# Nanobody mutants against a CYTH domain-containing protein

The target is a CYTH domain-containing protein from Bacteroidota.

Target sequence: MPKEIERKFLVDKTLWQQLEKPQGTYLRQGYLSTDPARTVRVRIAGERAYLTIKGKTTGISRSEWEYPIPLADARALLDELIPASIEKRRYVIEFEGRHWEVDAFEGANQGLLVAELELQSEEEAFALPPGWTGRYQRMPAM

Starting nanobody, numbered sequentially along the chain: QVQLVESGGGLVQAGGSLRLSCAASGSLIGESVHGWYRQAPGKQRELVAAILGAEITEYADSVKGRFTLSRDNAKNTVYLQMNSLKPEDTAVYYCNVLFFDSYWGQGTQVTVSS

All structures and binding outcomes here are computed predictions, not laboratory measurements.

## 1. L98R

Q: Going by the prediction, would you keep the L98R mutant or drop it?

A: Drop it; predicted binding suffers badly against the starting design, the first reference. In CDR3, L98 rests against the target's I86 and F105. With arginine there, no reliable pose emerges, probably because a charge is costly on this hydrophobic patch.

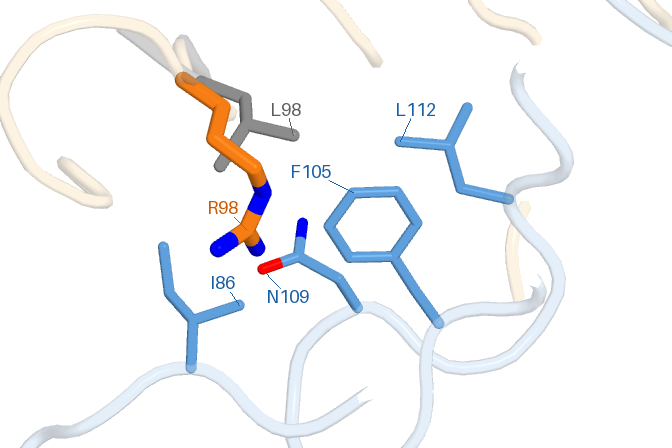
L98R laid onto the earlier pose by target I86 and F105, with the old side chain gray, the new one orange and target residues blue. Throughout, dashed lines are the polar contacts of just the one model drawn; a bond that most other predictions lack is treated as absent in the text.

## 2. L98P

Q: Should L98P be avoided?

A: Yes, predicted binding drops. Proline still meets target F105 and picks up L112, but gives up I86. Elsewhere, binder E58 loses its packing against target D12, and binder D61 its hydrogen bond to target T14. The short, rigid ring may seat the nanobody less well.

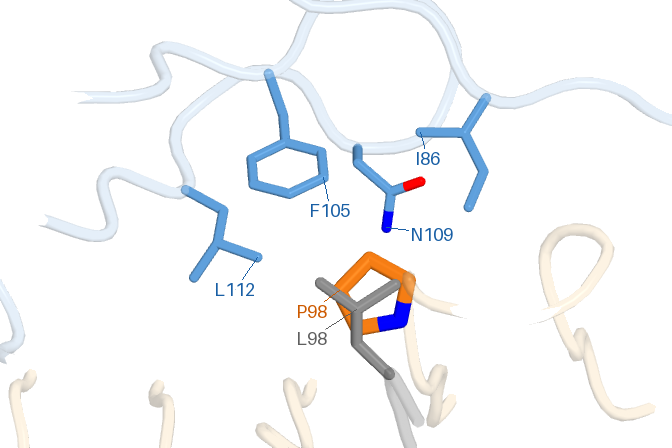
L98P with target I86, F105 and L112.

## 3. A50D

Q: Is A50D expected to be affinity-enhancing or affinity-reducing?

A: Expected to be strongly reducing. A50, in CDR2, only grazes the target's L10 and L112, and the aspartate mutant has no dependable pose. A carboxylate between leucines would likely shed its water without gaining a polar partner.

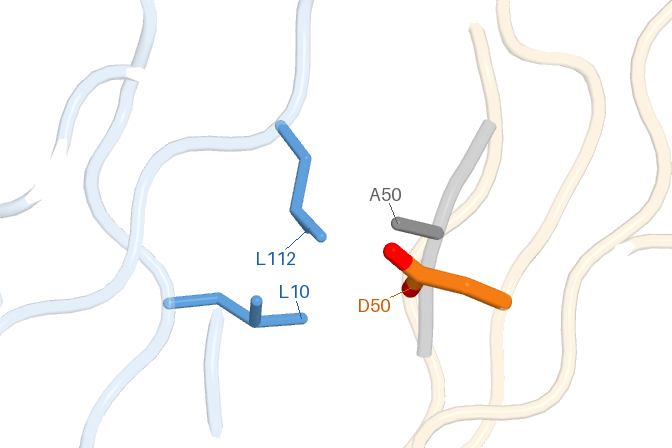
A50D with target L10 and L112.

## 4. A50E

Q: Would A50E strengthen the binder's modelled grip on the target?

A: No, the predicted grip weakens sharply. Glutamate brings a longer acid to the spot where alanine brushes target L10 and L112, and again no convincing pose forms. Extra reach does not seem to solve the problem of burying a charge.

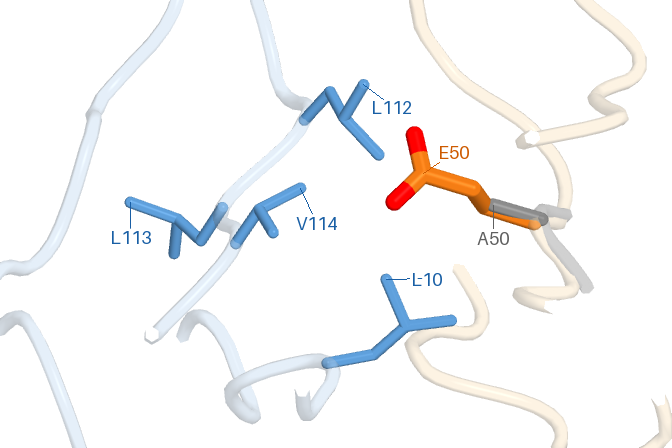
A50E laid onto the earlier pose by target L10 and L112.

## 5. E58P

Q: Would you keep the E58P mutant or drop it?

A: Either way; predicted binding hardly shifts, and the reference stays. E58, in CDR2, touches target L10 and hydrogen-bonds to T133, but also lies against the like-charged D12. Proline makes no lasting contact, and the pose moves. Binder E31, T57 and F100 form new contacts with target K8, L10 and Y31, respectively, while binder L47 and I56 lose some packing. The gains and losses may cancel.

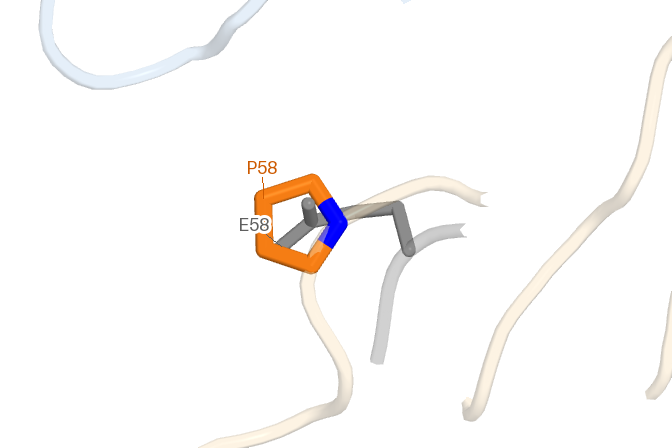
E58P with the old binder laid onto the new pose, and no target residue near enough to draw.

## 6. L98E

Q: Should L98E be avoided?

A: Yes, predicted binding drops steeply. Leucine's fit against target I86 and F105 gives way to an uncertain pose. Since arginine does the same, the patch appears to reject charge of either sign.

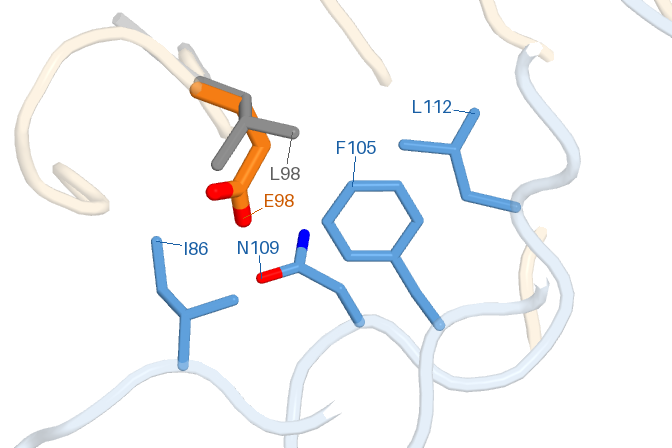
L98E laid onto the earlier pose by target I86 and F105.

## 7. N96Q and F100A

Q: Are N96Q and F100A together expected to be affinity-enhancing or affinity-reducing?

A: Expected to be neither, so the reference stands. Both lie in CDR3. Glutamine preserves the hydrogen bond from position 96 to target N109. Alanine loses the phenyl ring's contacts with target T34 and T39, but stays against Y31 and adds a backbone hydrogen bond to it. Binder Y103 also gains a hydrogen bond to target T34, which may help offset the missing ring.

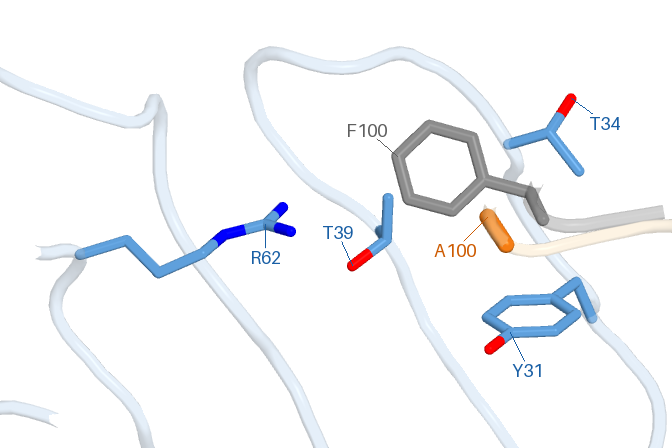
F100A with target Y31, T34 and T39.

## 8. F100Y

Q: Would F100Y strengthen how the binder grips the target?

A: Yes, it strengthens predicted binding, and this mutant becomes the reference. Tyrosine lies against target Y31, T34 and T39 just as phenylalanine does, while neighbouring binder D101 newly settles against target G30, Y31 and A84. A hydroxyl may suit this partly polar surface and help position the loop, though no hydrogen bond from it is evident.

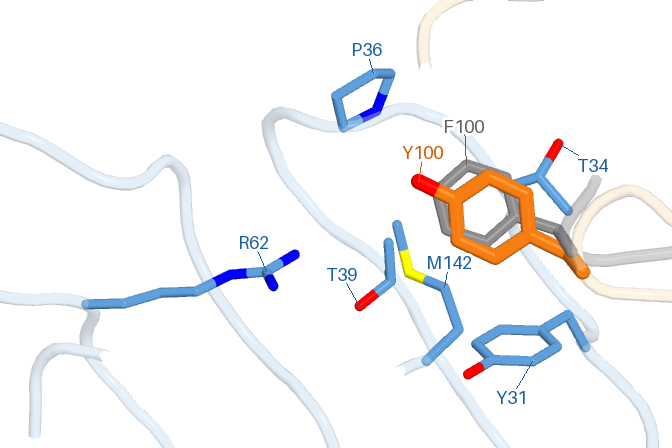
F100Y with target Y31, T34 and T39.

## 9. I29F and I56F

Q: Would you keep the mutant with I29F and I56F or drop it?

A: Either way; computed binding stays level, and neither mutation is carried forward. In CDR1, F29 reaches target P36, where isoleucine has no stable contact. In CDR2, F56 retains target L10 and R135 but trades T133 and G134 for F9. The larger rings seem to rearrange the packing without improving it.

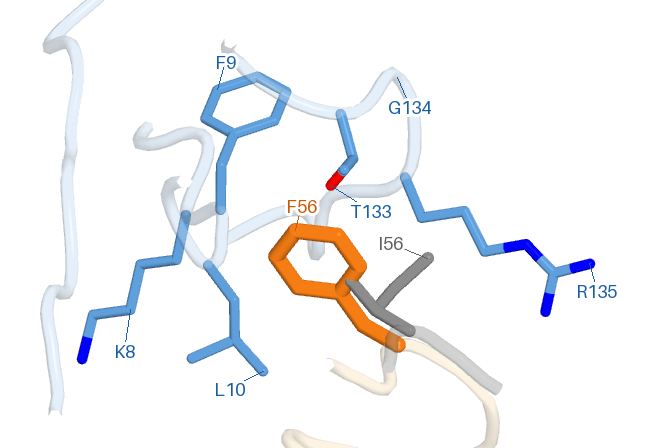
I56F with target F9, L10, T133, G134 and R135.

## 10. A50Y and L98F

Q: Should the combination of A50Y and L98F be avoided?

A: Yes, predicted binding drops a long way. Y50 presses against target L10 and L112, which alanine only skims, and F98 keeps leucine's partners, I86 and F105. However, binder L47 loses target L112, and binder E58 loses target L10. The added bulk may crowd out these neighbours, but neither mutation can be blamed alone.

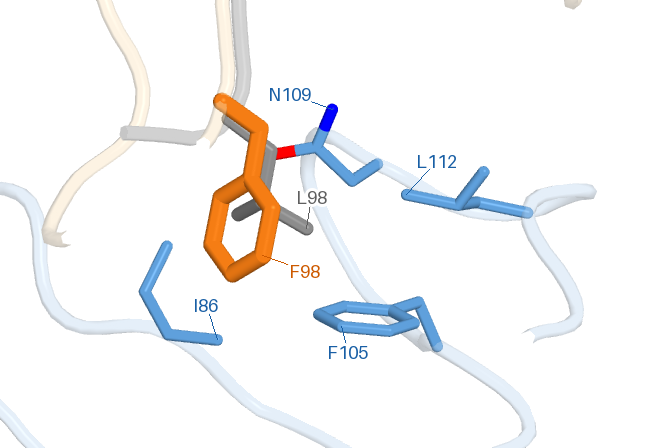
L98F with target I86, F105 and L112.

## 11. I56D and E58L

Q: Are I56D and E58L together expected to be affinity-enhancing or affinity-reducing?

A: Expected to be enhancing, and both join F100Y in the new reference. D56 gives up isoleucine's contact with target T133, keeps L10, G134 and R135, and adds a hydrogen bond to the L10 backbone. L58 keeps target L10 and D12, adds V11, and removes a negative charge from beside D12. The new bond, added packing and reduced repulsion could all contribute; their shares are unknown.

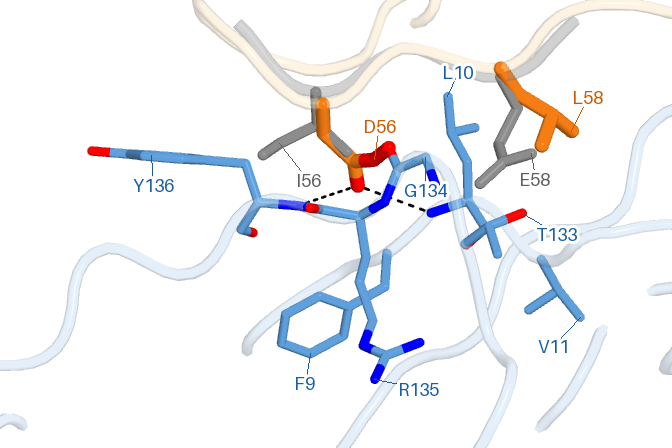
I56D and E58L with target L10, V11, G134 and R135.

## 12. L52A and Y100L

Q: Would L52A with Y100L strengthen the binder's modelled grip?

A: No, the predicted grip weakens. In CDR2, L52 spans target K8, F9 and L10, whereas alanine reaches only L10. L100 still meets target Y31 and T34, but binder D101 loses its contacts with G30 and A84 and its hydrogen bond to the Y31 backbone. New packing by binder A50 and S102 apparently falls short of compensating. Either mutation could be responsible.

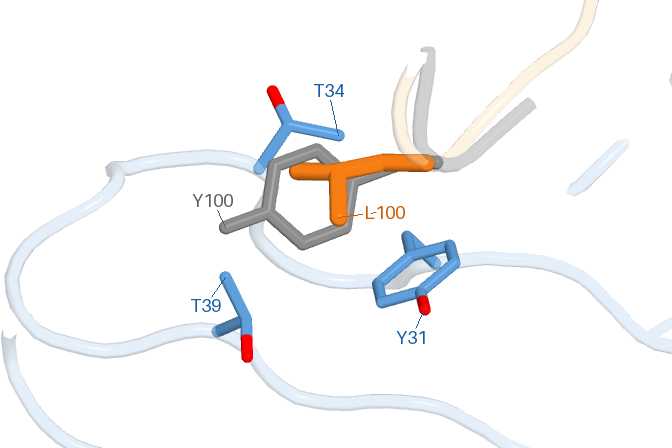
Y100L with target Y31, T34 and T39.

## 13. L98I and S102A

Q: Would you keep the mutant with L98I and S102A or drop it?

A: Either way; predicted binding barely moves, so the reference remains. Isoleucine, similar to leucine in size and hydrophobicity, preserves the contact with target F105. Further along CDR3, A102 loses serine's hydrogen bond to target N109 but keeps the backbone-to-backbone bond with A84. The serine hydroxyl seems dispensable in this pairing.

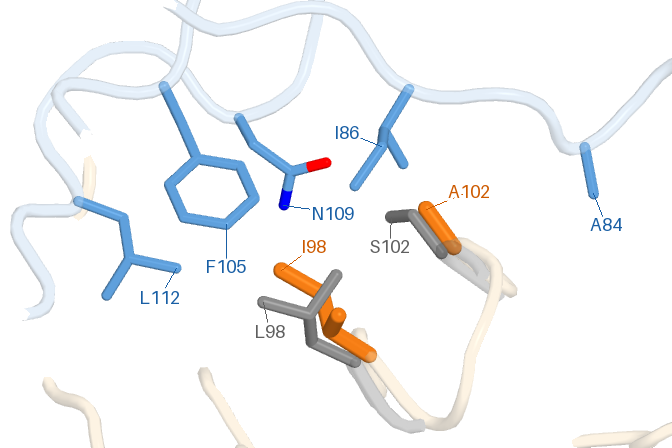
S102A and L98I with target A84, F105 and N109.

## 14. D56E

Q: Should D56E be avoided?

A: Not necessarily; it is predicted to be neutral, and the reference keeps D56. Glutamate still packs against target L10 and hydrogen-bonds to its backbone, while exchanging G134 and R135 for F9. Either length of acid seems able to serve here.

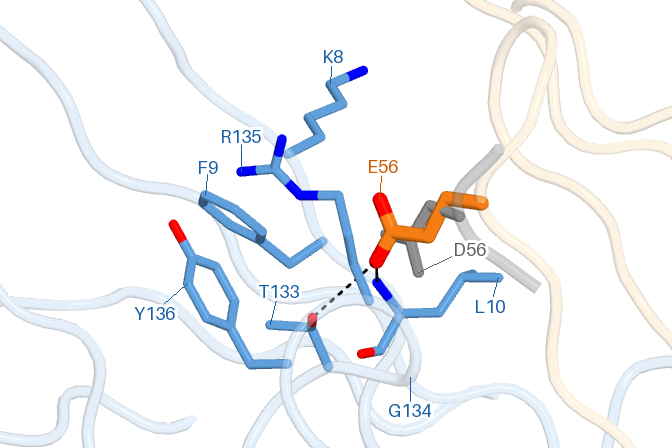
D56E with target F9, L10, G134 and R135.

## 15. E55G

Q: Is E55G expected to be affinity-enhancing or affinity-reducing?

A: Expected to be neither, and the reference is unchanged. Neither glutamate nor glycine at this CDR2 position holds a persistent contact with the target, so removing the side chain probably costs little.

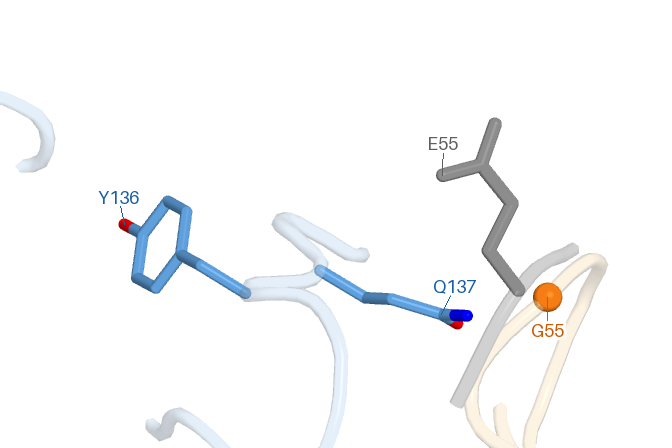
E55G with target Y136 and Q137.

## 16. L58Q

Q: Would L58Q strengthen how the binder grips the target?

A: No, predicted binding stays roughly where it was, and the reference retains L58. Glutamine covers the same target residues: L10, V11 and D12. This suggests that an uncharged side chain reaching this stretch matters more than hydrophobicity. Proline also removes the charge, but offers no such packing.

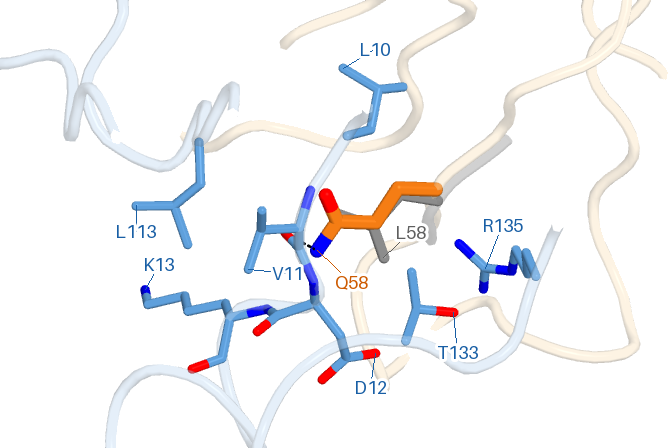
L58Q with target L10, V11 and D12.

## 17. L52T

Q: Would you keep the L52T mutant or drop it?

A: Either way; modelled binding is about the same, and the reference holds. Threonine keeps target L10 but loses K8 and F9. Binder D56 loses its packing and hydrogen bond with target L10, and binder V33 leaves target L112, while binder A50 and L98 move onto L10 and L112, respectively. This repacking may compensate, though the contacts do not fully explain the tie.

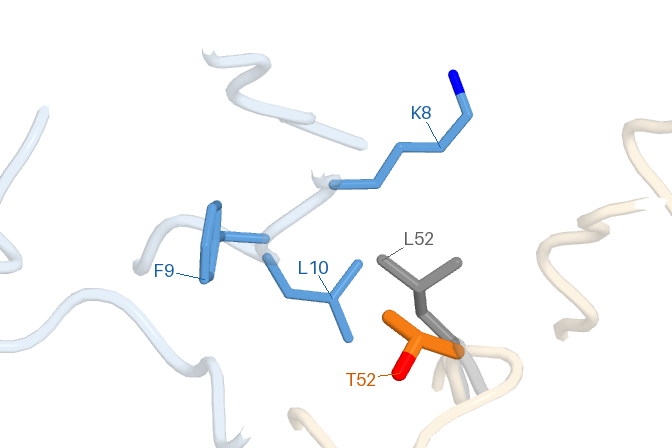
L52T with target K8, F9 and L10.

## What the target wants

The best design is mutant 11, which carries I56D, E58L and F100Y. It has a confidently modelled interface and is predicted to bind far better than the starting nanobody.

Final sequence: QVQLVESGGGLVQAGGSLRLSCAASGSLIGESVHGWYRQAPGKQRELVAAILGAEDTLYADSVKGRFTLSRDNAKNTVYLQMNSLKPEDTAVYYCNVLFYDSYWGQGTQVTVSS

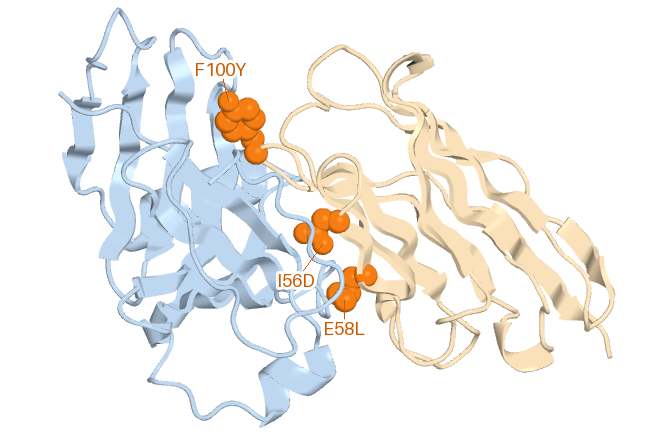
The final complex, with the target pale blue, the binder pale orange and the side chains that differ from the start as orange spheres.

Along the target's K8 to D12 stretch, the predictions favor an acid at binder position 56 that can reach the L10 backbone, paired with leucine or glutamine at 58. Position 52 accepts leucine or threonine, and 55 appears to contribute little. Binder V33 and L47 cover target L112, and nearby position 50 fares best as a small, uncharged alanine.

In CDR3, the predictions favor leucine or isoleucine at 98 against target F105. They favor tyrosine at 100 against target Y31 and T34, with binder D101 settled alongside. Binder Y37, N96 and S102 hydrogen-bond to target N109, though the serine's bond seems optional, and binder W104 packs against target A108 and N109.

The changes to avoid, by these predictions, are acids at 50, either charge or proline at 98, aromatic rings at 50 and 98 together, and L52A combined with Y100L.